# Reading a nanobody's interface with an arsenical resistance repressor

The starting design is a nanobody modelled against the arsenical resistance operon repressor from Pseudomonadota. Its CDR2 loop lies across a partly hydrophobic patch, while CDR3 rests on a neighbouring arginine-bearing helix.

Target: MYSEGTMLDTLTFLKCLAEPTRLNAMLLLQQEGELCVCELTEALGESQPKVSRHLAQLRQCGLLLDSREGQWVYYRLHPELPAWAQGLLREAGLGGNAALAAAKAALGAMANRPGKRCC

Starting binder: QVQLVESGGGLVQAGGTLKLSCAASGSTSGIGLMAWYRQAPGKQRELVASIGIYGMTYYADSVKGRFTISKDNAENTLYLRMNSLKPEDTAVYYCKADQILDDEYYEYWGQGTQVTVSS

Predicted structure:
Amino acid sequence: MYSEGTMLDTLTFLKCLAEPTRLNAMLLLQQEGELCVCELTEALGESQPKVSRHLAQLRQCGLLLDSREGQWVYYRLHPELPAWAQGLLREAGLGGNAALAAAKAALGAMANRPGKRCC
Amino acid sequence: QVQLVESGGGLVQAGGTLKLSCAASGSTSGIGLMAWYRQAPGKQRELVASIGIYGMTYYADSVKGRFTISKDNAENTLYLRMNSLKPEDTAVYYCKADQILDDEYYEYWGQGTQVTVSS
Repeated sequence: MYSEGTMLDTLTFLKCLAEPTRLNAMLLLQQEGELCVCELTEALGESQPKVSRHLAQLRQCGLLLDSREGQWVYYRLHPELPAWAQGLLREAGLGGNAALAAAKAALGAMANRPGKRCC
Repeated sequence: QVQLVESGGGLVQAGGTLKLSCAASGSTSGIGLMAWYRQAPGKQRELVASIGIYGMTYYADSVKGRFTISKDNAENTLYLRMNSLKPEDTAVYYCKADQILDDEYYEYWGQGTQVTVSS
């Protein structure tokens, strides 16, 4: 039996975000638009294997997409993420998050930014 | 290990239809996101369509409305129905599957299937 896509529901969305690395990756991507795995790794302060695994979990939830440019892989929020989910992310970003603030500072300090985004 | 085998490519006139299949076999536990990519000569490999474990789909703007991704979860088989084909759709089409198993992330690619659209 074939299946077509189904809509993202609120509980699934929240379950997919209920992990610090995944939450902060989503918040960073909402604010930055598109980041590569090395930018996310530096910003989040985690190992690259751990970050890559969480990005894959977000992709399978339908929250992220990857794009390829040469040998580099970039991530961004799914462009058809529902307005309610985008709103929840926006409000979550307002809630006082020292880890997110540190991640943004680390991202801003990277030597190859804001120019070339790839590591 | 997971093996991905694509089929259904070929030569078709503009305006025609093709249906691609990608069968996943082997140790398929933990397979989540599946996707179709394509690469035309001299171009970067690009995401065409993807489907997550909760059914959220993505389509590149260039194929939206013409292509439909679907998945048979019981058979671990991914499909791409391609309608209203254009010469610009000419490319090698690759199947990709993400696997998350325990604390590890793996990705698998098929060998690709050629789609050629004549004007």

Numbering runs sequentially along each chain rather than by an antibody scheme. In CDR2, the binder's Y54 meets the target's T12 and C61, M56 meets G62 and H78, and Y58 meets L65, H78 and P79. In CDR3, the binder's D98 forms a salt bridge with target R59, and I100 and Y105 lie against target A56 and its neighbours.

All structures and binding effects here come from a prediction model, with nothing measured. Each step makes one or more substitutions in the binder and is compared with the running best, which it replaces only if it ranks higher.

## CDR2 and the target's N-terminal segment

What happens when Y54F removes a hydroxyl from CDR2? The design scores far below the start. The tyrosine lies against target T12 and C61, but with phenylalanine the model cannot place the binder reliably. The contacts do not explain so large an effect, since no hydrogen bond from the hydroxyl is evident.

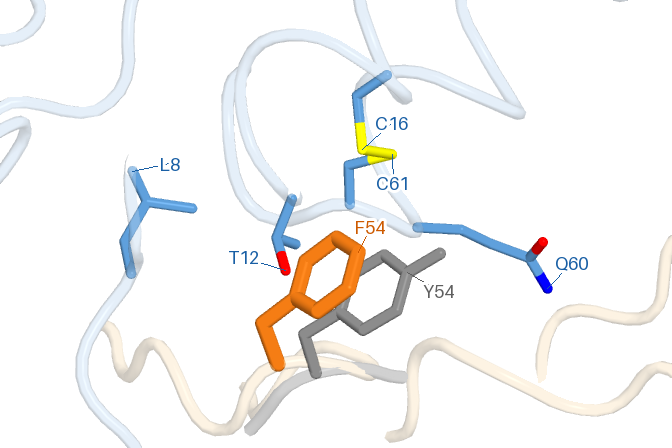
Y54F beside target L8, T12, C16, Q60 and C61, with the old side chain gray, the new one orange and target residues blue. Here and below, any dashes link polar atoms that lie close in one sampled model; a bond that most other predictions lack is treated as absent in the text.

How do I53R and G55N in CDR2 fare together with D98E in CDR3? They are predicted to improve binding, and all three enter the running best. Binder R53 keeps the backbone hydrogen bond to target Q60, and N55 adds one to the backbone of target T6. E98 retains the salt bridge with target R59, and its backbone now bonds to Q60. The binder shifts, bringing Y54 onto target L8 and giving up framework contacts with target D66, E69 and G70. No single substitution can be credited.

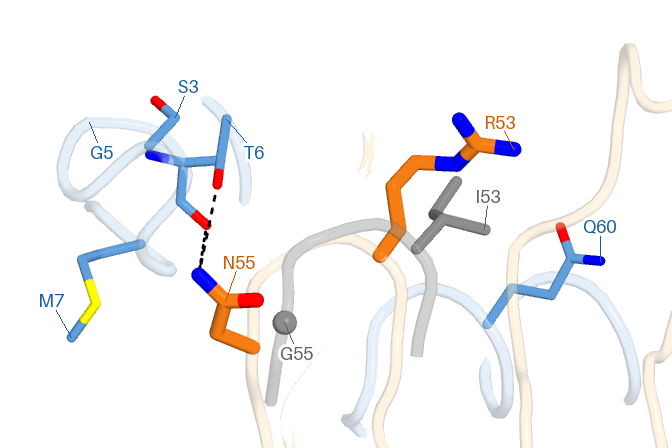
I53R and G55N with target S3, G5, T6, M7 and Q60.

Does M34V, in CDR1, make a difference? It ranks higher and joins the running best. The methionine has no consistent partner, whereas the valine touches target M1, as do binder I31 and N76. The compact, branched side chain may help CDR1 accommodate the target's N-terminus, though contacts with a chain end deserve caution.

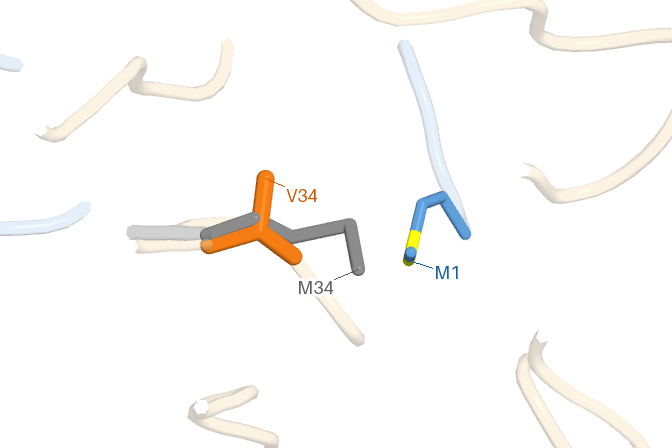
M34V with target M1.

What if R53N shortens the binder's CDR2 arginine? The design is predicted to bind more weakly. Here the arginine reaches target Y2, forms a salt bridge with E4 and hydrogen-bonds to Q60. Asparagine keeps the backbone bond and stays against Q60, but loses the rest, and binder V34 and N76 leave target M1. Length and positive charge may both matter.

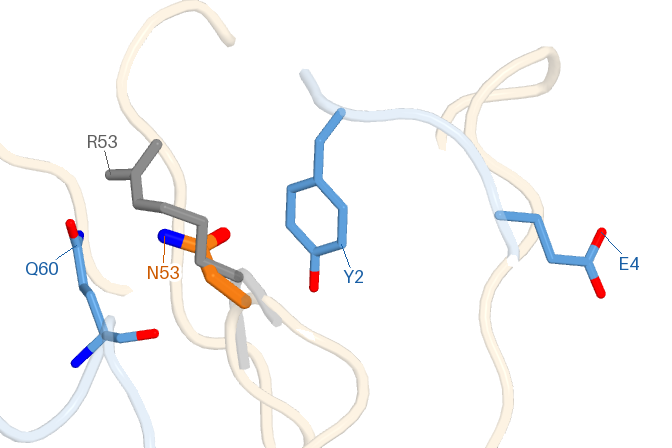
R53N with target Y2, E4 and Q60.

Can M56Q put a polar side chain of similar length in CDR2? It is predicted to impair binding severely. Methionine lies among target L8, G62, H78 and E80. Glutamine keeps only G62 of these and bonds to the backbone of C61, while the binder moves and CDR1 loses target M1. The new hydrogen bond seems poor compensation for the lost packing.

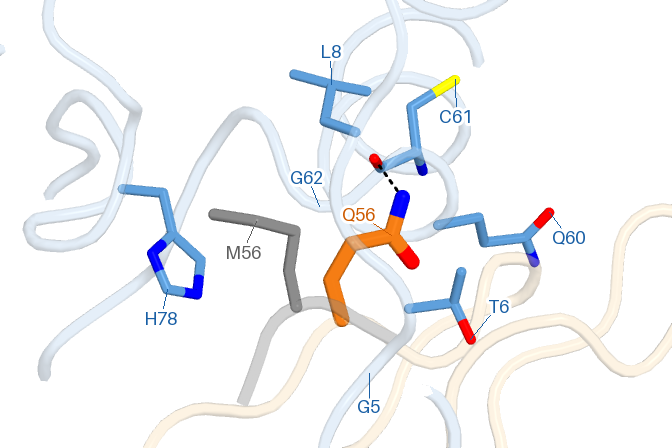
M56Q with target G5, T6, L8, Q60, C61, G62 and H78.

## Around the target's R59 and Q60

What comes of combining G52A and N55G in CDR2 with Y105D in CDR3? The design ranks about level with the running best, which stays. Binder A52 brushes target R59 through G62, G55 loses target M7, and D105 still touches target A56. The binder shifts so that CDR1 gains backbone hydrogen bonds to target Q60 but leaves M1. Gains and losses may be cancelling.

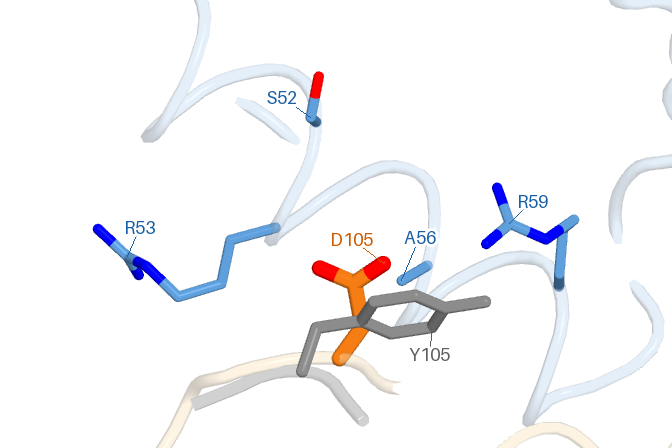
Y105D with target S52, R53, A56 and R59.

And G52A on its own? It scores above the running best and is carried forward. Glycine only grazes target Q60, while alanine sits lightly against R59, Q60, C61 and G62; binder L33 eases off Q60. The methyl group may fill a small gap or steady the loop. Its companions in the previous step apparently masked the benefit.

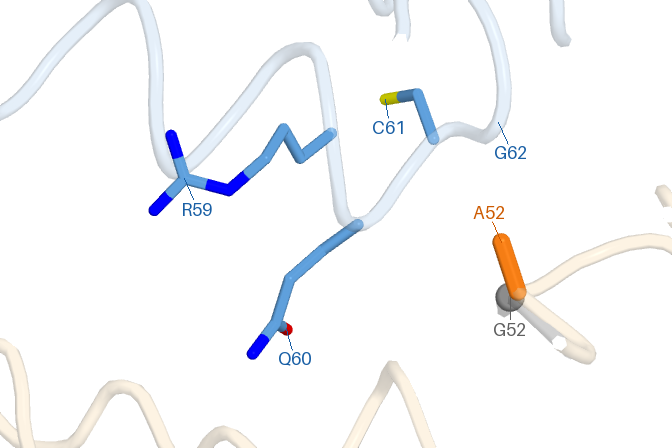
G52A with target R59, Q60, C61 and G62.

Would M56L, another hydrophobic residue in CDR2, do the same job? It ranks far lower. The methionine's fit among target L8, G62, H78 and E80 gives way to no dependable binding arrangement. Taken with glutamine, this suggests the site wants a side chain that is both nonpolar and slender, which branched leucine is not.

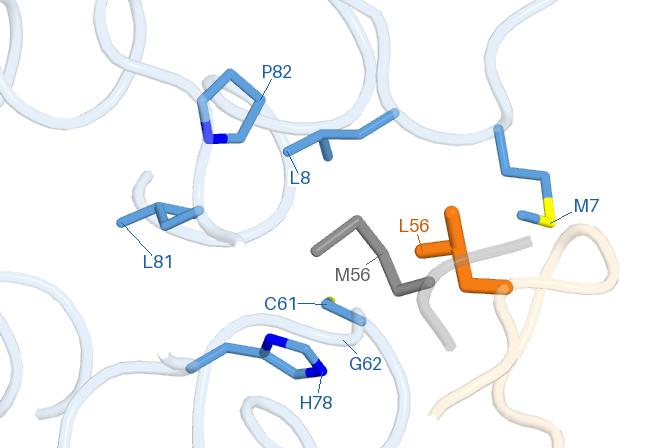
M56L with target M7, L8, C61, G62, H78, L81 and P82.

How does the binder take G30R, Y58E and Y105R, one in each CDR? The set is expected to hurt considerably. Binder R30 reaches target Y2, but E58 loses target P79 and sits near the acidic D66, while R105 approaches the basic target R59. Binder N55 and M56 also lose packing. Either pairing of like charges could contribute, but this step cannot separate them.

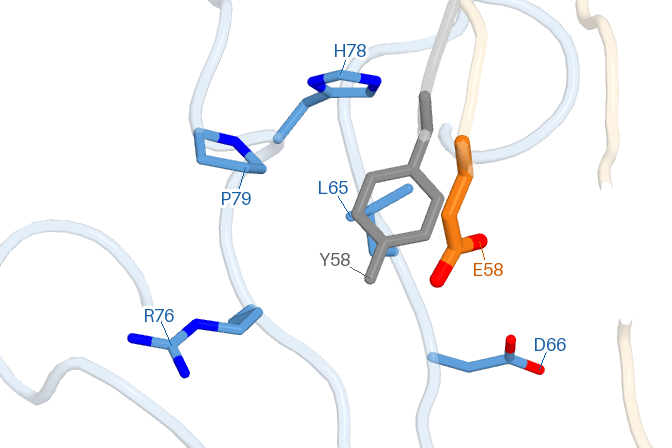
Y58E with target L65, D66, R76, H78 and P79.

What does R53T do to the binder's CDR2? It scores below the running best. Threonine preserves the backbone pairing with target Q60 and adds a bond to that residue's backbone, but loses the arginine's packing against it. As with asparagine, a short polar side chain seems a poor substitute for a long, charged one.

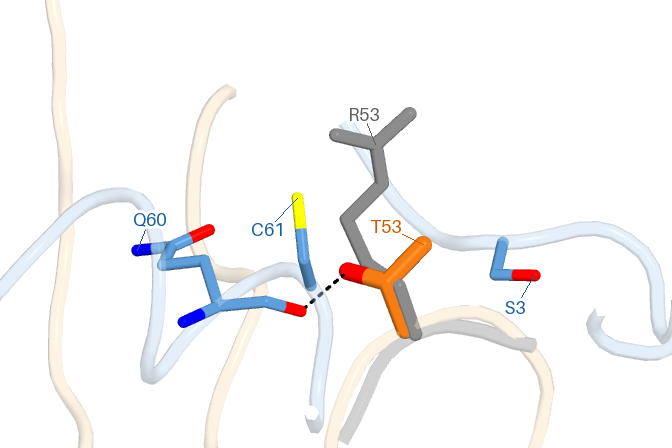
R53T with target S3, Q60 and C61.

What if E98I trades charge for a hydrocarbon in CDR3? Weaker binding is predicted. Isoleucine rests against target R59 and Q60 and keeps the backbone bond to Q60, but cannot form glutamate's salt bridge with R59. New contacts from binder G30, L33 and Y37 do not make up the difference, which suggests the charge pair is valuable.

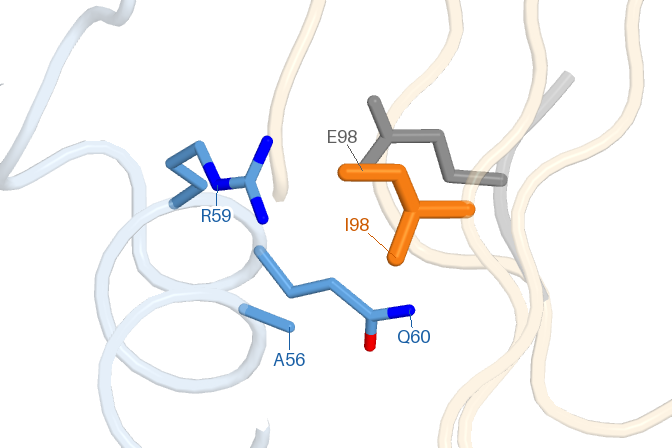
E98I with target A56, R59 and Q60.

## The flanks of CDR2 and the neighbouring loops

Where does Y58G, which removes a CDR2 ring, leave the design? It ranks lower. The tyrosine covers target L65 and P79, whereas glycine only skims L65 and H78. Binder N55 and M56 also lose target M7 and L8, although binder K64 gains a salt bridge with target E80. The ring probably both buries nonpolar surface and helps seat the loop.

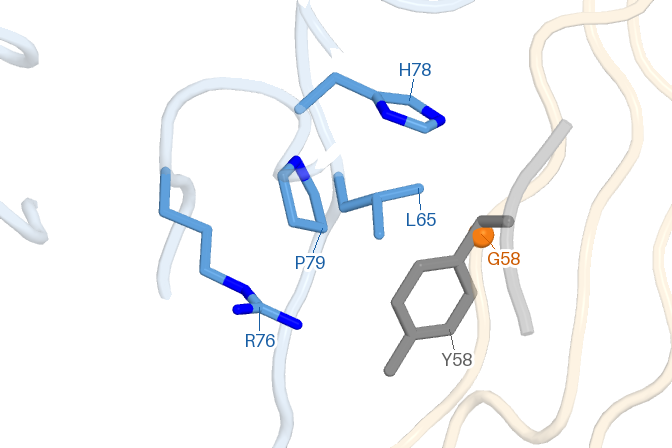
Y58G with target L65, R76, H78 and P79.

What about L33V in CDR1 with R53F and T57S in CDR2? Together they score far below the running best. Binder V33 moves closer to target R59 and Q60, F53 adds target Y2 and S3, and S57 remains as peripheral as the threonine. However, binder N55 loses target M7, and E98 loses its backbone bond to Q60 while nearing the acidic target D66. Extra packing evidently does not guarantee a better design, though the responsible substitution is unknown.

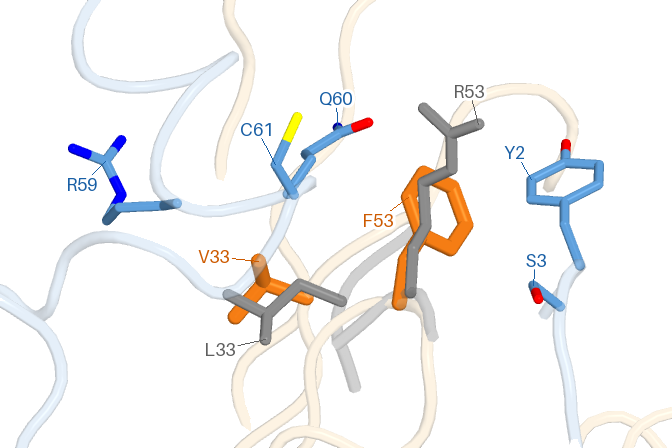
R53F and L33V with target Y2, S3, R59, Q60 and C61.

How do G32A, Y54M and D103T, spread over the three CDRs, turn out? They are predicted to impair binding sharply, and the model finds no trustworthy placement. In the running best, binder G32 and D103 hardly meet the target, while Y54 nestles among target T6, M7, L8, T12 and C61. Losing that ring is the natural suspect, but it is not tested alone.

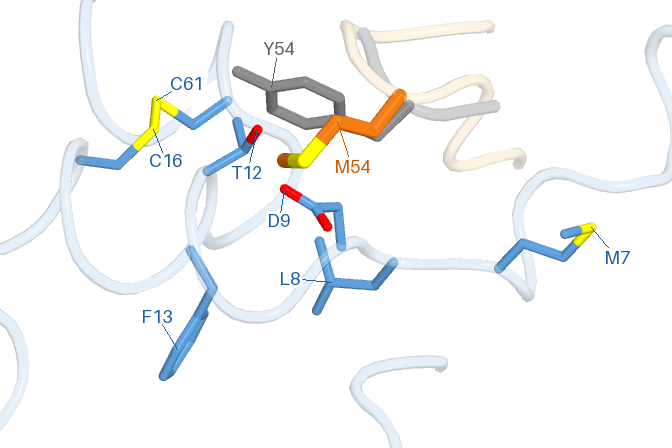
Y54M with target M7, L8, D9, T12, F13, C16 and C61.

Is there room for S50R at the start of CDR2? The ranking hardly moves, and the serine stays. Serine just brushes target L65, whereas arginine reaches the backbone of target L64 with a hydrogen bond. Binder K64 pairs with target E80 as M56 loses it. The position seems to accept a long side chain without profiting from it.

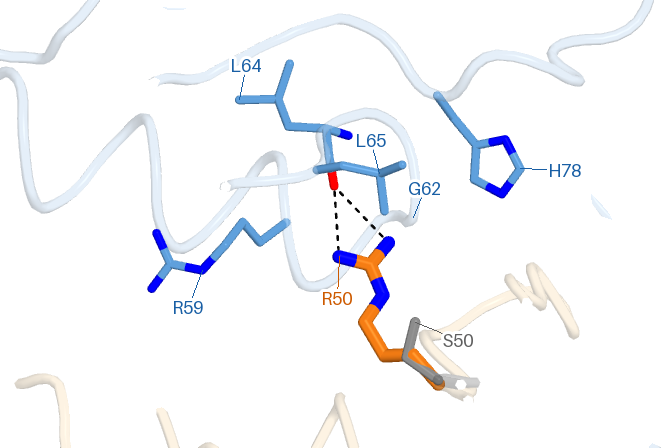
S50R with target R59, G62, L64, L65 and H78.

What does Y105R do alone in CDR3? Predicted binding is essentially unchanged, so it is not kept. Arginine touches target A56 as tyrosine does, despite the like charge of target R59 nearby, and CDR1 gains contacts with R59 and Q60. The earlier drop with G30R and Y58E therefore probably owes more to one or both of those substitutions.

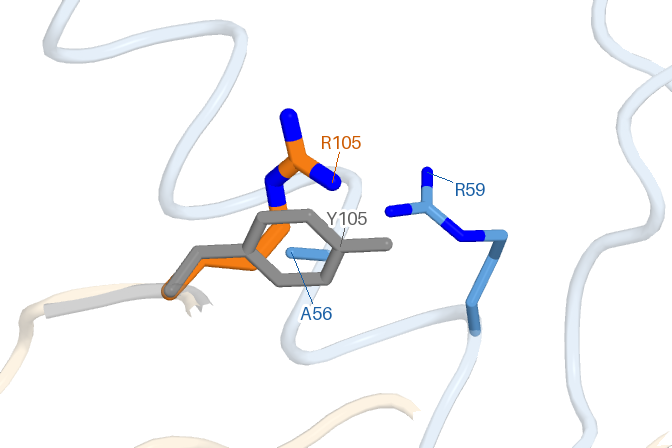
Y105R with target A56 and R59.

What follows when G32S, S50T and A52T slightly enlarge residues in CDR1 and CDR2? The design ranks far lower. Binder S32 hydrogen-bonds to target Q60, T50 meets L65, and T52 presses on G62. But the binder shifts, breaking the backbone bond between its R53 and target Q60 and pulling Y54 and N55 off target M7. Crowding under CDR2 is plausible, though no one substitution can be blamed.

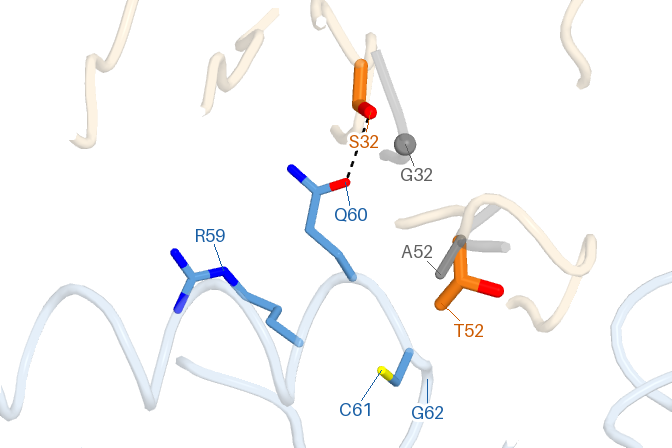
A52T and G32S with target R59, Q60, C61 and G62.

How does Y54F behave in the current running best? It scores about the same, and tyrosine is retained. Phenylalanine keeps target M7, L8, T12 and C61, exchanging T6 for E4 and C16. The hydroxyl appears dispensable here, unlike in the starting design, perhaps because the intervening substitutions support the loop. A substitution's predicted effect can depend on its surroundings.

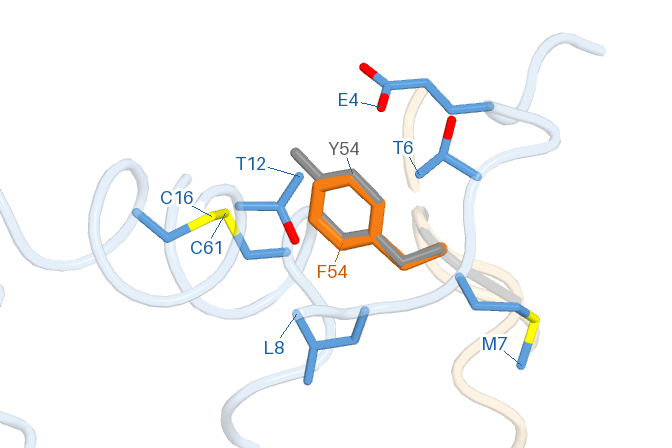
Y54F with target E4, T6, M7, L8, T12, C16 and C61.

What if A52G, N55G and T57A trim CDR2 together? The design is predicted to bind much more weakly. Binder G52 only grazes target Q60, G55 swaps packing on target M7 for a backbone bond with T6, and A57 stays marginal. Binder Y54 loses target M7 and L8, and binder R53 loses its packing on Q60. Added glycines may loosen the loop. The result fits alanine's earlier benefit at position 52 without isolating it.

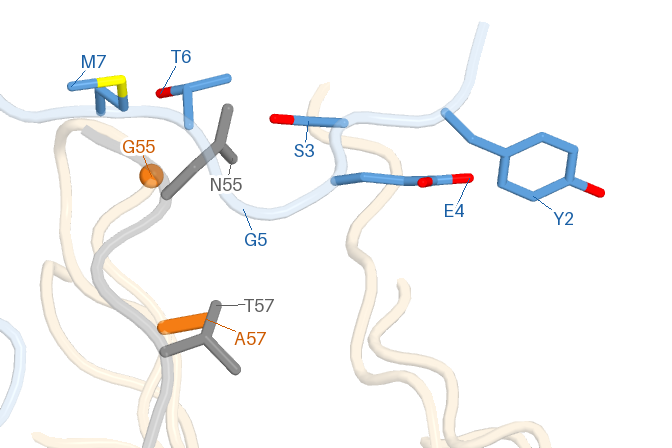
N55G and T57A with target Y2, S3, E4, G5, T6 and M7.

## What the target asks of a binder

The best design overall carries M34V, G52A, I53R, G55N and D98E. It ranks far above the start, and its predicted interface is of moderate confidence.

Final binder: QVQLVESGGGLVQAGGTLKLSCAASGSTSGIGLVAWYRQAPGKQRELVASIARYNMTYYADSVKGRFTISKDNAENTLYLRMNSLKPEDTAVYYCKAEQILDDEYYEYWGQGTQVTVSS

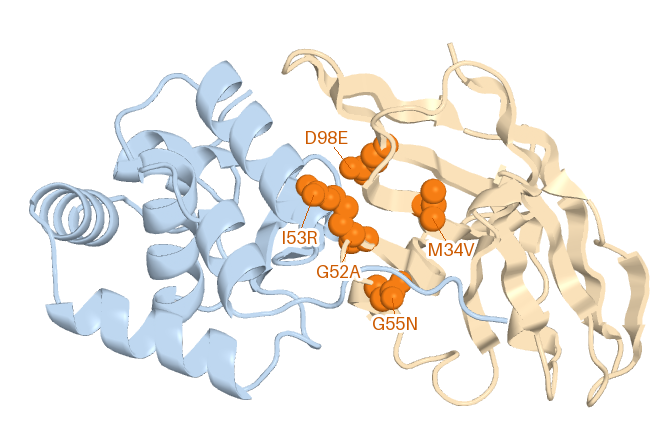
The whole final complex, with the target pale blue, the binder pale orange and side chains that differ from the start as orange spheres.

The predictions favor an interface carried by CDR2. The binder's position 54 suits an aromatic ring against target M7, L8, T12 and C61, with tyrosine the safer choice across backgrounds. Position 56 suits methionine among target L8, G62, H78 and E80, and position 58 suits tyrosine over target L65 and P79. Alanine at 52 and arginine at 53 are favored beside target Q60. Asparagine at 55 contacts target M7, though its benefit is never isolated.

Outside CDR2, the predictions favor valine at binder position 34 and an acidic residue at 98 to pair with target R59. Binder I100 lies along target A56, Q57 and Q60 but is never varied, while positions 50 and 105 tolerate arginine without gain.

The predictions argue against leucine or glutamine at binder position 56, short polar residues at 53, and removing the ring at 58 or the charge at 98. They also discourage combinations that pull CDR2 away from target M7, L8 and Q60, even when new contacts appear elsewhere.